Editing an antibody against the BAG domain of mouse BAG4

The binder covers a mostly helical surface on the BAG domain of mouse BAG family molecular chaperone regulator 4, where hydrophobic side chains lie among acidic residues and lysines. All structures and binding effects here are computed, and no binder was made or tested.

Target sequence: SIKKIIHVLEKVQFLEQEVEEFVGKKTDKAYWLLEEMLTKELLELDSVETGGQDSVRQARKEAVCKIQAILEKLEKKG

Starting antibody Fv: VH: QVQLQESGPGLVKPSETLSLTCTVSGFSLSDFNLHWVRQAPGKGLEWLGVIIAFGRVYYNTPFTSRLTISVDTSKNQFSLKLSSVTAADTAVYYCARTLVTAIDHWGQGTLVTVSS VL: EIVLTQSPDFQSVTPKEKVTITCRASQSVGNYLHWYQQKPDQSPKLLIKHASLLMSGIPSRFSGSGSGTDFTLTINSLEAEDAATYYCQQDHGLLDTFGQGTKLEIK

Predicted structure:
């Protein structure tokens, strides 16, 4: 479970960099690819089993919040 | 370590189907967009197509009737099939990946010769 | 189709000289223009993405500039190992395209 969250965060780190580099409009291919890929990572996190562990639950919550912030940033840039 | 490796027959007869497989390691196929690019001997790079997240494909216009790109995530493989080949399809074929834009990793390439 | 036209097709150059390669797109590609280096019998290698962002591990003598339709790759002090063919590529459109390539040789 923690390994899955770590893998998501590693991918999100690269996607965040792509959002920082994004220049364009919401109709651009790069915009909808980024939106789609970040949304896919949210779905991955939604499937993580916490097993009653507070550390896993907190890590998942923080990862979700991070991805949501990145998606908001992308929307504002588009 | 991210690796992509092409495999398939090096010789294909005209009118037959060219079939190649790209085996990947060090990343999950479902997290990246997966491309095929070719290069005829002594010529430039020619983009063939891509399969993106959720399985959508885009093919370069001259190939739309002949090209199929597919993925098998359980085998860490994606494939190219090009039907009705001619001598003009002789090339080095590369598999490649993008996260969003820009190809950051390429396979080593495999030469396919179309000859009788 | 977005056509990318590189100039020159070929250039014979002396080490330590500055080299400039241009890429012109038939319509705007924003900053979705990338540069690749290909040495003989090797796969292409990404040098610069998004017009000007130098990839990790690529020497600082390489730089890129431009946006929209006109792009430039610059090698500020050419080294012998830079002898290669250079391609621009766009992925702004649904269909990617490559320029025809620019071959650099060492005198």
């Amino acid at each position: 479970s923690i390994k899955k969250i770590i893998h998501v965060l590693e991918k999100v780190q690269f996607l965040e960099q792509e959002v920082e580099e994004f220049v364009g409009k919401k109709t651009d291919k790069a915009y909808w690819l980024l939106e789609e890929m970040l949304t896919k990572e949210l779905l991955e996190l939604d499937s993580v089993e916490t097993g009653g562990q507070d550390s896993v639950r907190q890590a998942r919550k923080e990862a979700v919040c991070k991805i949501q912030a990145i998606l908001e940033k992308l929307e504002k840039k588009g | 370590q991210v690796q992509l490796q092409e495999s398939g027959p090096g010789l294909v007869k005209p009118s037959e189907t060219l079939s190649l497989t790209c085996t990947v390691s060090g990343f999950s196929l479902s997290d990246f967009n997966l491309h095929w690019v070719r290069q005829a001997p002594g010529k430039g790079l020619e983009w063939l197509g891509v399969i993106i997240a959720f399985g959508r494909v885009y093919y370069n216009t001259p190939f739309t009737s002949r090209l199929t790109i597919s993925v098998d995530t359980s085998k860490n493989q994606f494939s190219l099939k090009l039907s009705s080949v001619t001598a003009a399809d002789t090339a080095v074929y590369y598999c490649a990946r993008t996260l969003v834009t820009a190809i950051d990793h390429w396979g080593q390439g495999t030469l396919v010769t179309v000859s009788s | 189709e977005i056509v990318l036209t590189q100039s020159p097709d070929f250039q014979s150059v002396t080490p330590k000289e500055k080299v400039t390669i241009t890429c012109r797109a038939s319509q705007s590609v924003g900053n979705y223009l990338h540069w690749y280096q290909q040495k003989p019998d090797q796969s292409p290698k990404l040098l610069i993405k998004h017009a000007s962002l130098l990839m990790s591990g690529i020497p600082s003598r390489f730089s890129g500039s431009g946006s929209g339709t006109d792009f430039t790759l610059t090698i500020n002090s050419l080294e012998a190992e830079d002898a290669a063919t250079y391609y621009c590529q766009q992925d702004h459109g649904l269909l990617d395209t490559f320029g025809q390539g620019t071959k650099l040789e060492i005198k």

HC and LC mark the binder's heavy and light chains, and unmarked residues belong to the target. Numbering runs sequentially along each chain. Each mutant is built on and compared with the best design so far, and only improvements are carried forward.

What does serine in place of LC Asn31 do to binding?

Result: Predicted binding is about the same. In CDR-L1, the asparagine only grazes Glu21 and Val23, and serine makes no lasting contact, so there seems to be little to lose.

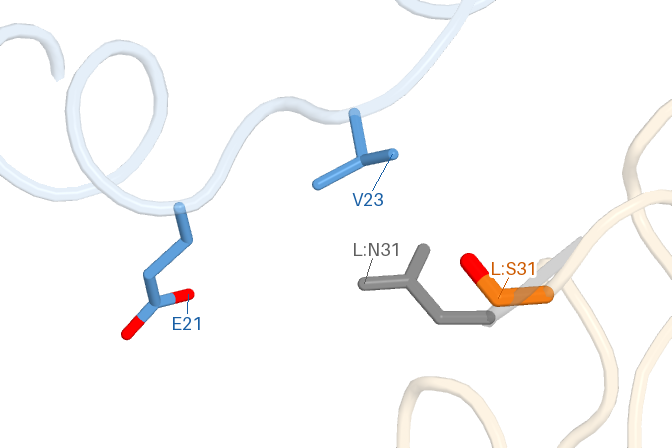
Serine (orange) in place of LC Asn31 (gray), with target Glu21 and Val23 in blue. Here and below, any dashes link polar atoms that lie close in one sampled model; the description keeps to bonds found in a majority of the models.

Does histidine in place of HC Asp31 sacrifice binding strength?

Result: No, predicted strength is preserved. This CDR-H1 aspartate forms salt bridges with Lys11 and Lys40 but sits near the like-charged Glu41. Histidine instead rests against His7 and Lys11 and hydrogen-bonds with both, which may offset the lost bridges.

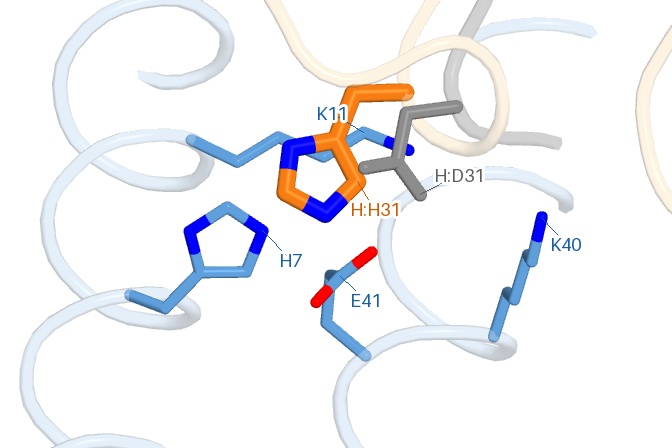
Histidine in place of HC Asp31, with target His7, Lys11, Lys40 and Glu41.

Should we worry that glycine in place of LC Asn31 might wreck binding?

Result: No, it seems to leave modelled binding alone. Like serine, glycine gives up the faint contacts with Glu21 and Val23, again suggesting that this side chain contributes little.

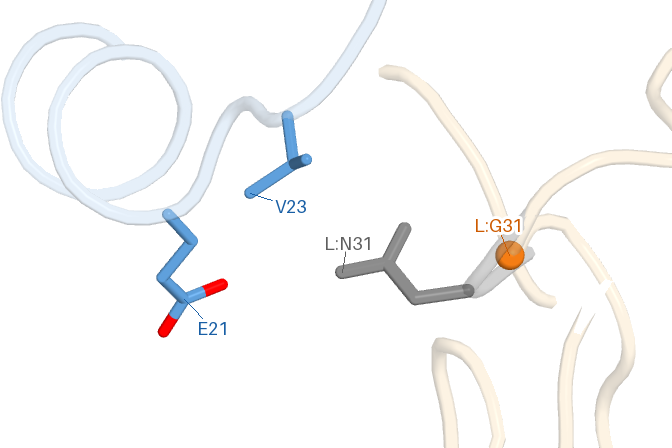
Glycine in place of LC Asn31, with target Glu21 and Val23.

How does glutamine in place of LC Asp91 affect binding?

Result: It impairs predicted binding. This CDR-L3 aspartate makes a backbone hydrogen bond to Lys29, whereas glutamine merely brushes Lys29 and Ala30. LC Gly93 also loses its bond to Lys29, so the aspartate probably helps settle the loop around the lysine's positive charge.

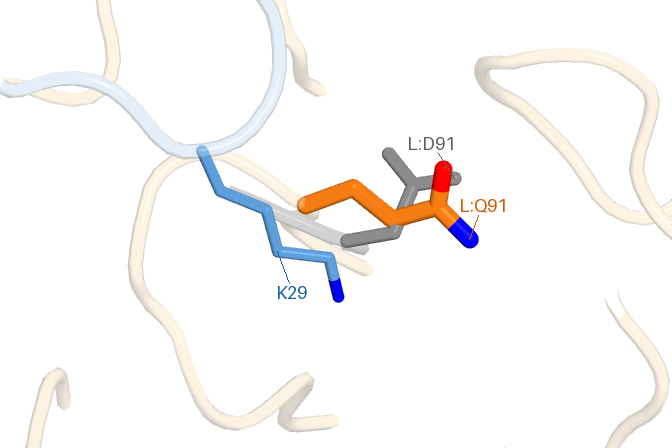
Glutamine in place of LC Asp91, with target Lys29.

Does tyrosine in place of LC Asp96 cost binding strength?

Result: Yes, computed strength falls. A salt bridge from CDR-L3 to Lys29 becomes a hydrogen bond, and neutral tyrosine is likely a poorer partner for lysine than a carboxylate.

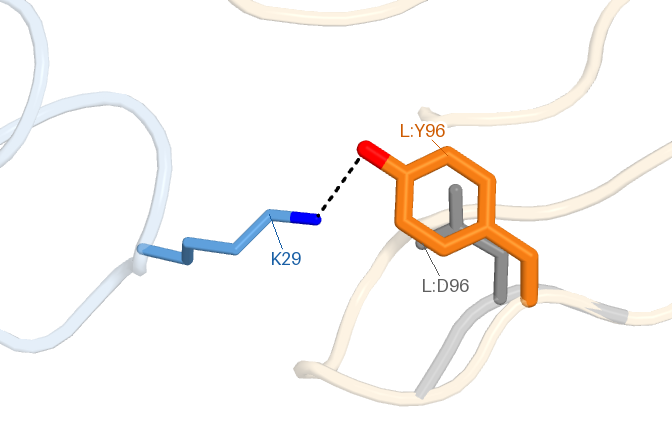
Tyrosine in place of LC Asp96, with target Lys29.

Is there reason to fear that tyrosine in place of HC Ser30 will spoil binding?

Result: No, binding is predicted to stay about level. This CDR-H1 position keeps its backbone hydrogen bond to Lys40, and the added ring leans on that lysine without evident benefit.

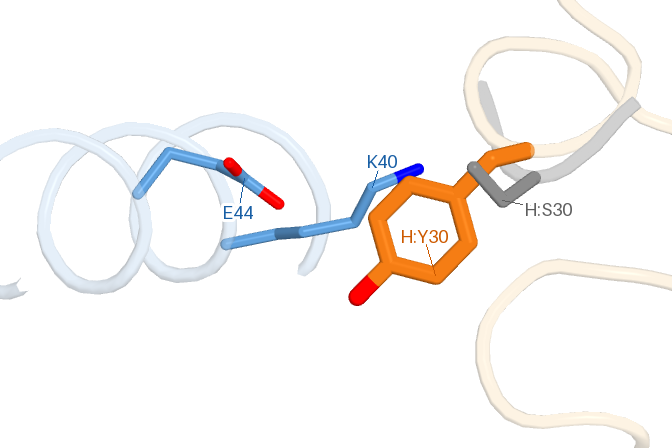
Tyrosine in place of HC Ser30, with target Lys40 and Glu44.

What happens to binding with lysine in place of LC Leu53?

Result: Predicted binding improves, and the edit is kept. The CDR-L2 leucine lies against Glu21. Lysine preserves that contact and adds a salt bridge to the same glutamate, so charge pairing is the likely source of the gain.

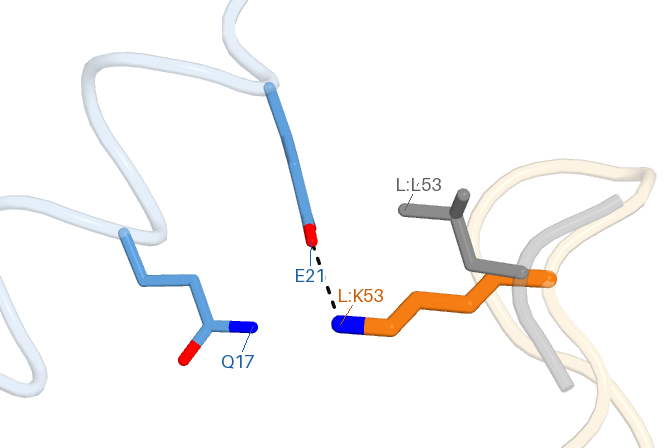
Lysine in place of LC Leu53, with target Gln17 and Glu21.

Does alanine in place of HC Leu99 sacrifice binding strength?

Result: Yes, strength is predicted to drop. From CDR-H3, leucine nestles against the hydrophobic Phe14, Leu15 and Met37. Alanine only skims Glu18 and Met37, presumably leaving this patch poorly covered.

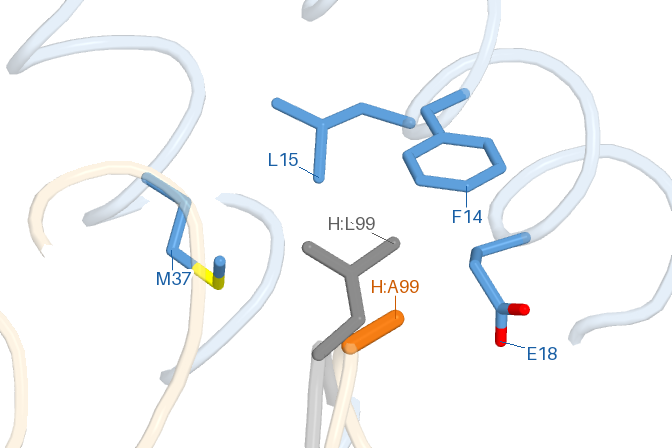
Alanine in place of HC Leu99, with target Phe14, Leu15, Glu18 and Met37.

Should we worry that tyrosine in place of HC Val100 might damage binding?

Result: Yes, binding is predicted to worsen. This CDR-H3 valine fits against Glu18, Ala30, Leu33 and Leu34. Tyrosine also reaches Phe14 and Met37 and hydrogen-bonds to the Ala30 backbone, but HC Leu99 loses contact with Leu15, and LC Tyr32 loses its bond to the Val23 backbone. The bulky ring may gain its contacts at its neighbours' expense.

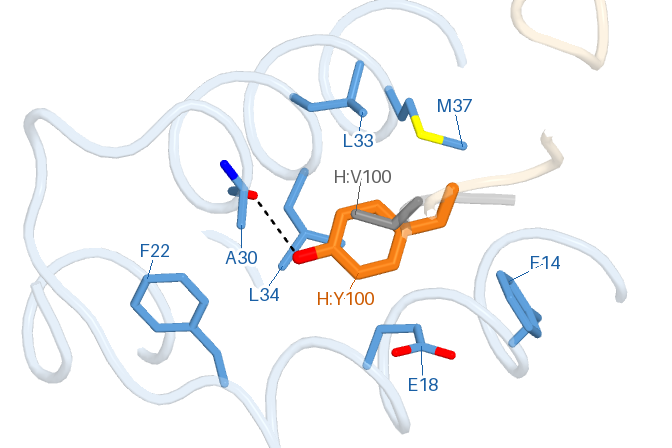
Tyrosine in place of HC Val100, with target residues including Phe14, Glu18, Ala30, Leu33, Leu34 and Met37.

What does tyrosine in place of HC Ser30 do to binding now that LC Lys53 is present?

Result: It slightly impairs predicted binding. Serine hardly reaches Lys40 in this design, and tyrosine makes a backbone hydrogen bond to it, while HC Val100 loses contact with Ala30. These changes do not clearly explain the small decline.

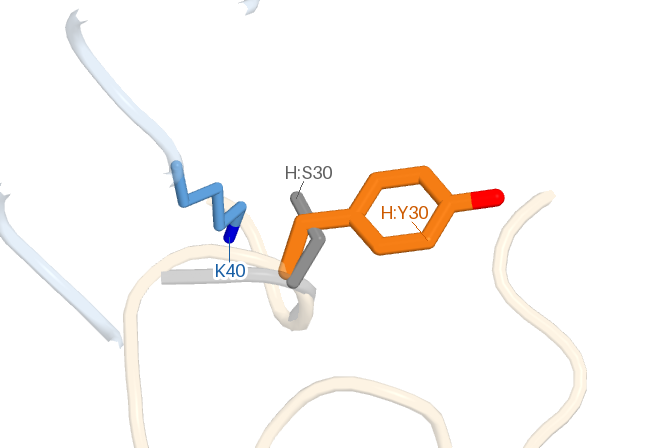
Tyrosine in place of HC Ser30, with target Lys40.

Is binding strength lost with lysine in place of HC Asp31?

Result: Yes, modelled binding weakens. Lysine gains a salt bridge with Glu41 but forfeits those with Lys11 and Lys40. Histidine lost the same bridges without penalty, so the trouble may be a positive charge placed near the target's lysines.

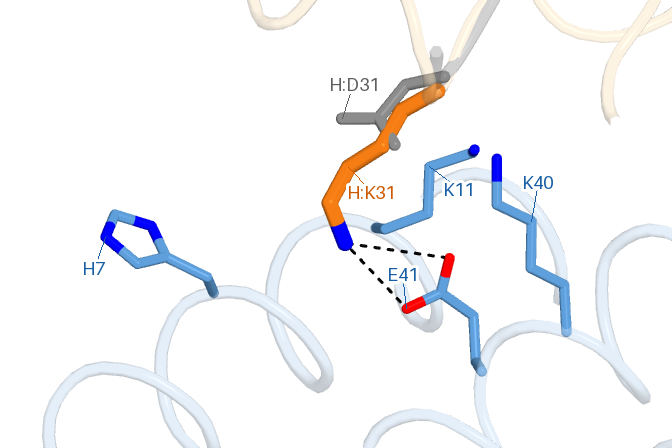
Lysine in place of HC Asp31, with target His7, Lys11, Lys40 and Glu41.

Is alanine in place of LC Gly93 a threat to binding?

Result: No, computed binding hardly moves. The backbone hydrogen bond from this CDR-L3 position to Lys29 survives, and the loop appears to have room for a methyl group.

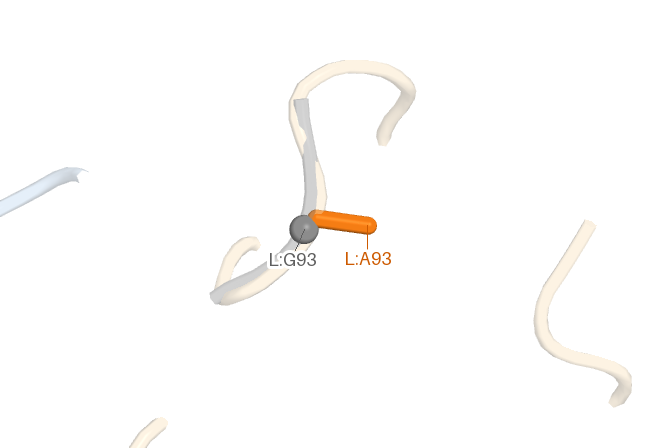
Alanine in place of LC Gly93, with no target residue near enough to be drawn.

How does lysine in place of LC His92 affect binding?

Result: It enhances predicted binding and is carried forward. The CDR-L3 histidine rests on Asp28, while lysine only lightly touches Asp28 and Lys29. Hydrogen bonds appear from LC Tyr32 to Asp28 and from the HC Ser30 backbone to Lys40. These bonds, or longer-range attraction to Asp28, may help, though the new lysine forms no salt bridge.

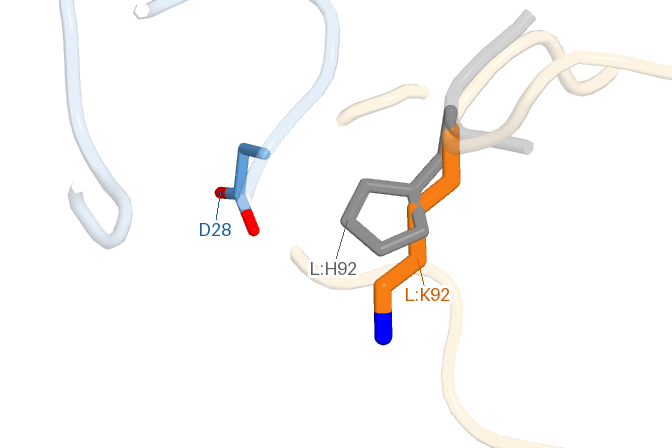
Lysine in place of LC His92, with target Asp28.

Does aspartate in place of HC Ile52 sacrifice binding strength?

Result: No, predicted strength improves, and the edit is kept. In CDR-H2, isoleucine lies against Trp32, whereas aspartate only grazes Trp32 and Leu33. HC Phe54 gains contact with Leu33, perhaps because the loop settles differently, but the contacts leave the gain largely unexplained.

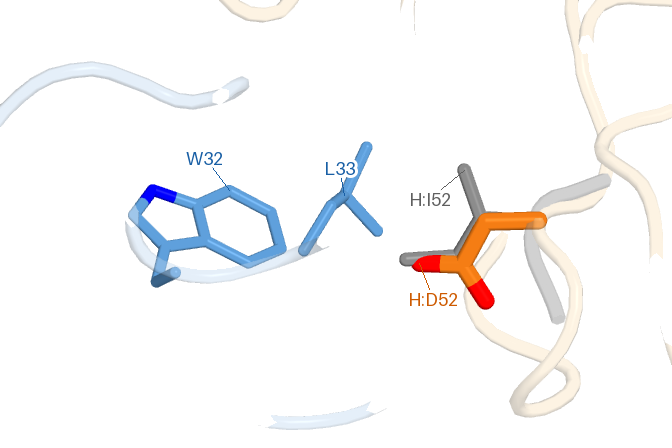
Aspartate in place of HC Ile52, with target Trp32 and Leu33.

Should we worry that tyrosine in place of HC Leu99 might wreck binding?

Result: No, binding is expected to stay about the same, so leucine remains. Tyrosine still covers Phe14 and Leu15 and extends to Glu18 and Met37, while HC Asp31 loses its salt bridge with Lys40. Together with the alanine mutant, this suggests that leucine already supplies the bulk needed.

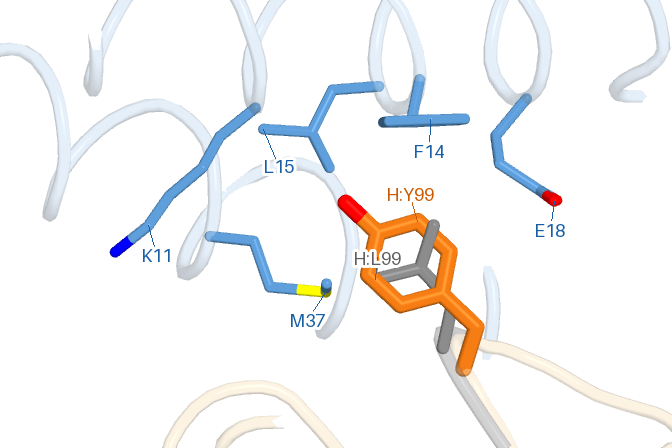
Tyrosine in place of HC Leu99, with target Lys11, Phe14, Leu15, Glu18 and Met37.

The best design overall has lysine in place of LC Leu53, lysine in place of LC His92 and aspartate in place of HC Ile52. It is predicted to bind far better than the start, and its interface is modelled with confidence.

Final sequences: VH: QVQLQESGPGLVKPSETLSLTCTVSGFSLSDFNLHWVRQAPGKGLEWLGVIDAFGRVYYNTPFTSRLTISVDTSKNQFSLKLSSVTAADTAVYYCARTLVTAIDHWGQGTLVTVSS VL: EIVLTQSPDFQSVTPKEKVTITCRASQSVGNYLHWYQQKPDQSPKLLIKHASKLMSGIPSRFSGSGSGTDFTLTINSLEAEDAATYYCQQDKGLLDTFGQGTKLEIK

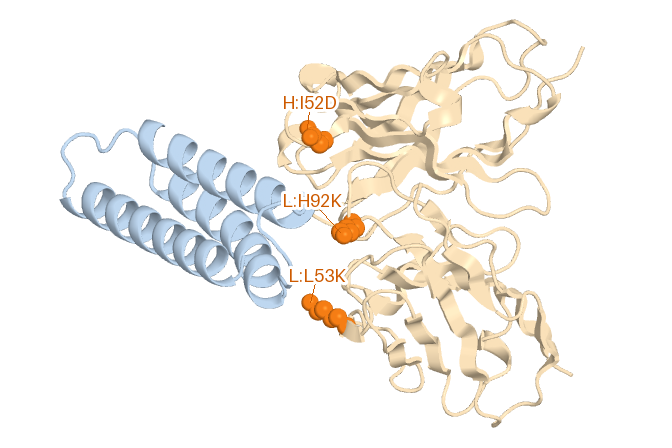
The final complex, with the target pale blue, the binder pale orange and the changed side chains as orange spheres.

The predictions favor a binder that covers this target's hydrophobic patch with well-sized side chains: leucine or tyrosine at HC 99 over Phe14 and Leu15, and a compact valine at HC 100 against Ala30 and Leu34. In the final model, HC Phe54 also lies on Leu33 and Met37, and HC Arg56 pairs with Glu36, though neither position was varied.

Around the patch, the predictions favor matching charges: lysine at LC 53 for Glu21, and aspartates at LC 91 and LC 96 for Lys29. Lysine at LC 92 and aspartate at HC 52 are also preferred, for less certain reasons. HC 31 accepts aspartate or histidine, while LC 31 and LC 93 tolerate the small residues tried. The models argue against shrinking HC 99 to alanine, enlarging HC 100 to tyrosine, removing the acids around Lys29, or putting lysine at HC 31 beside Lys11 and Lys40.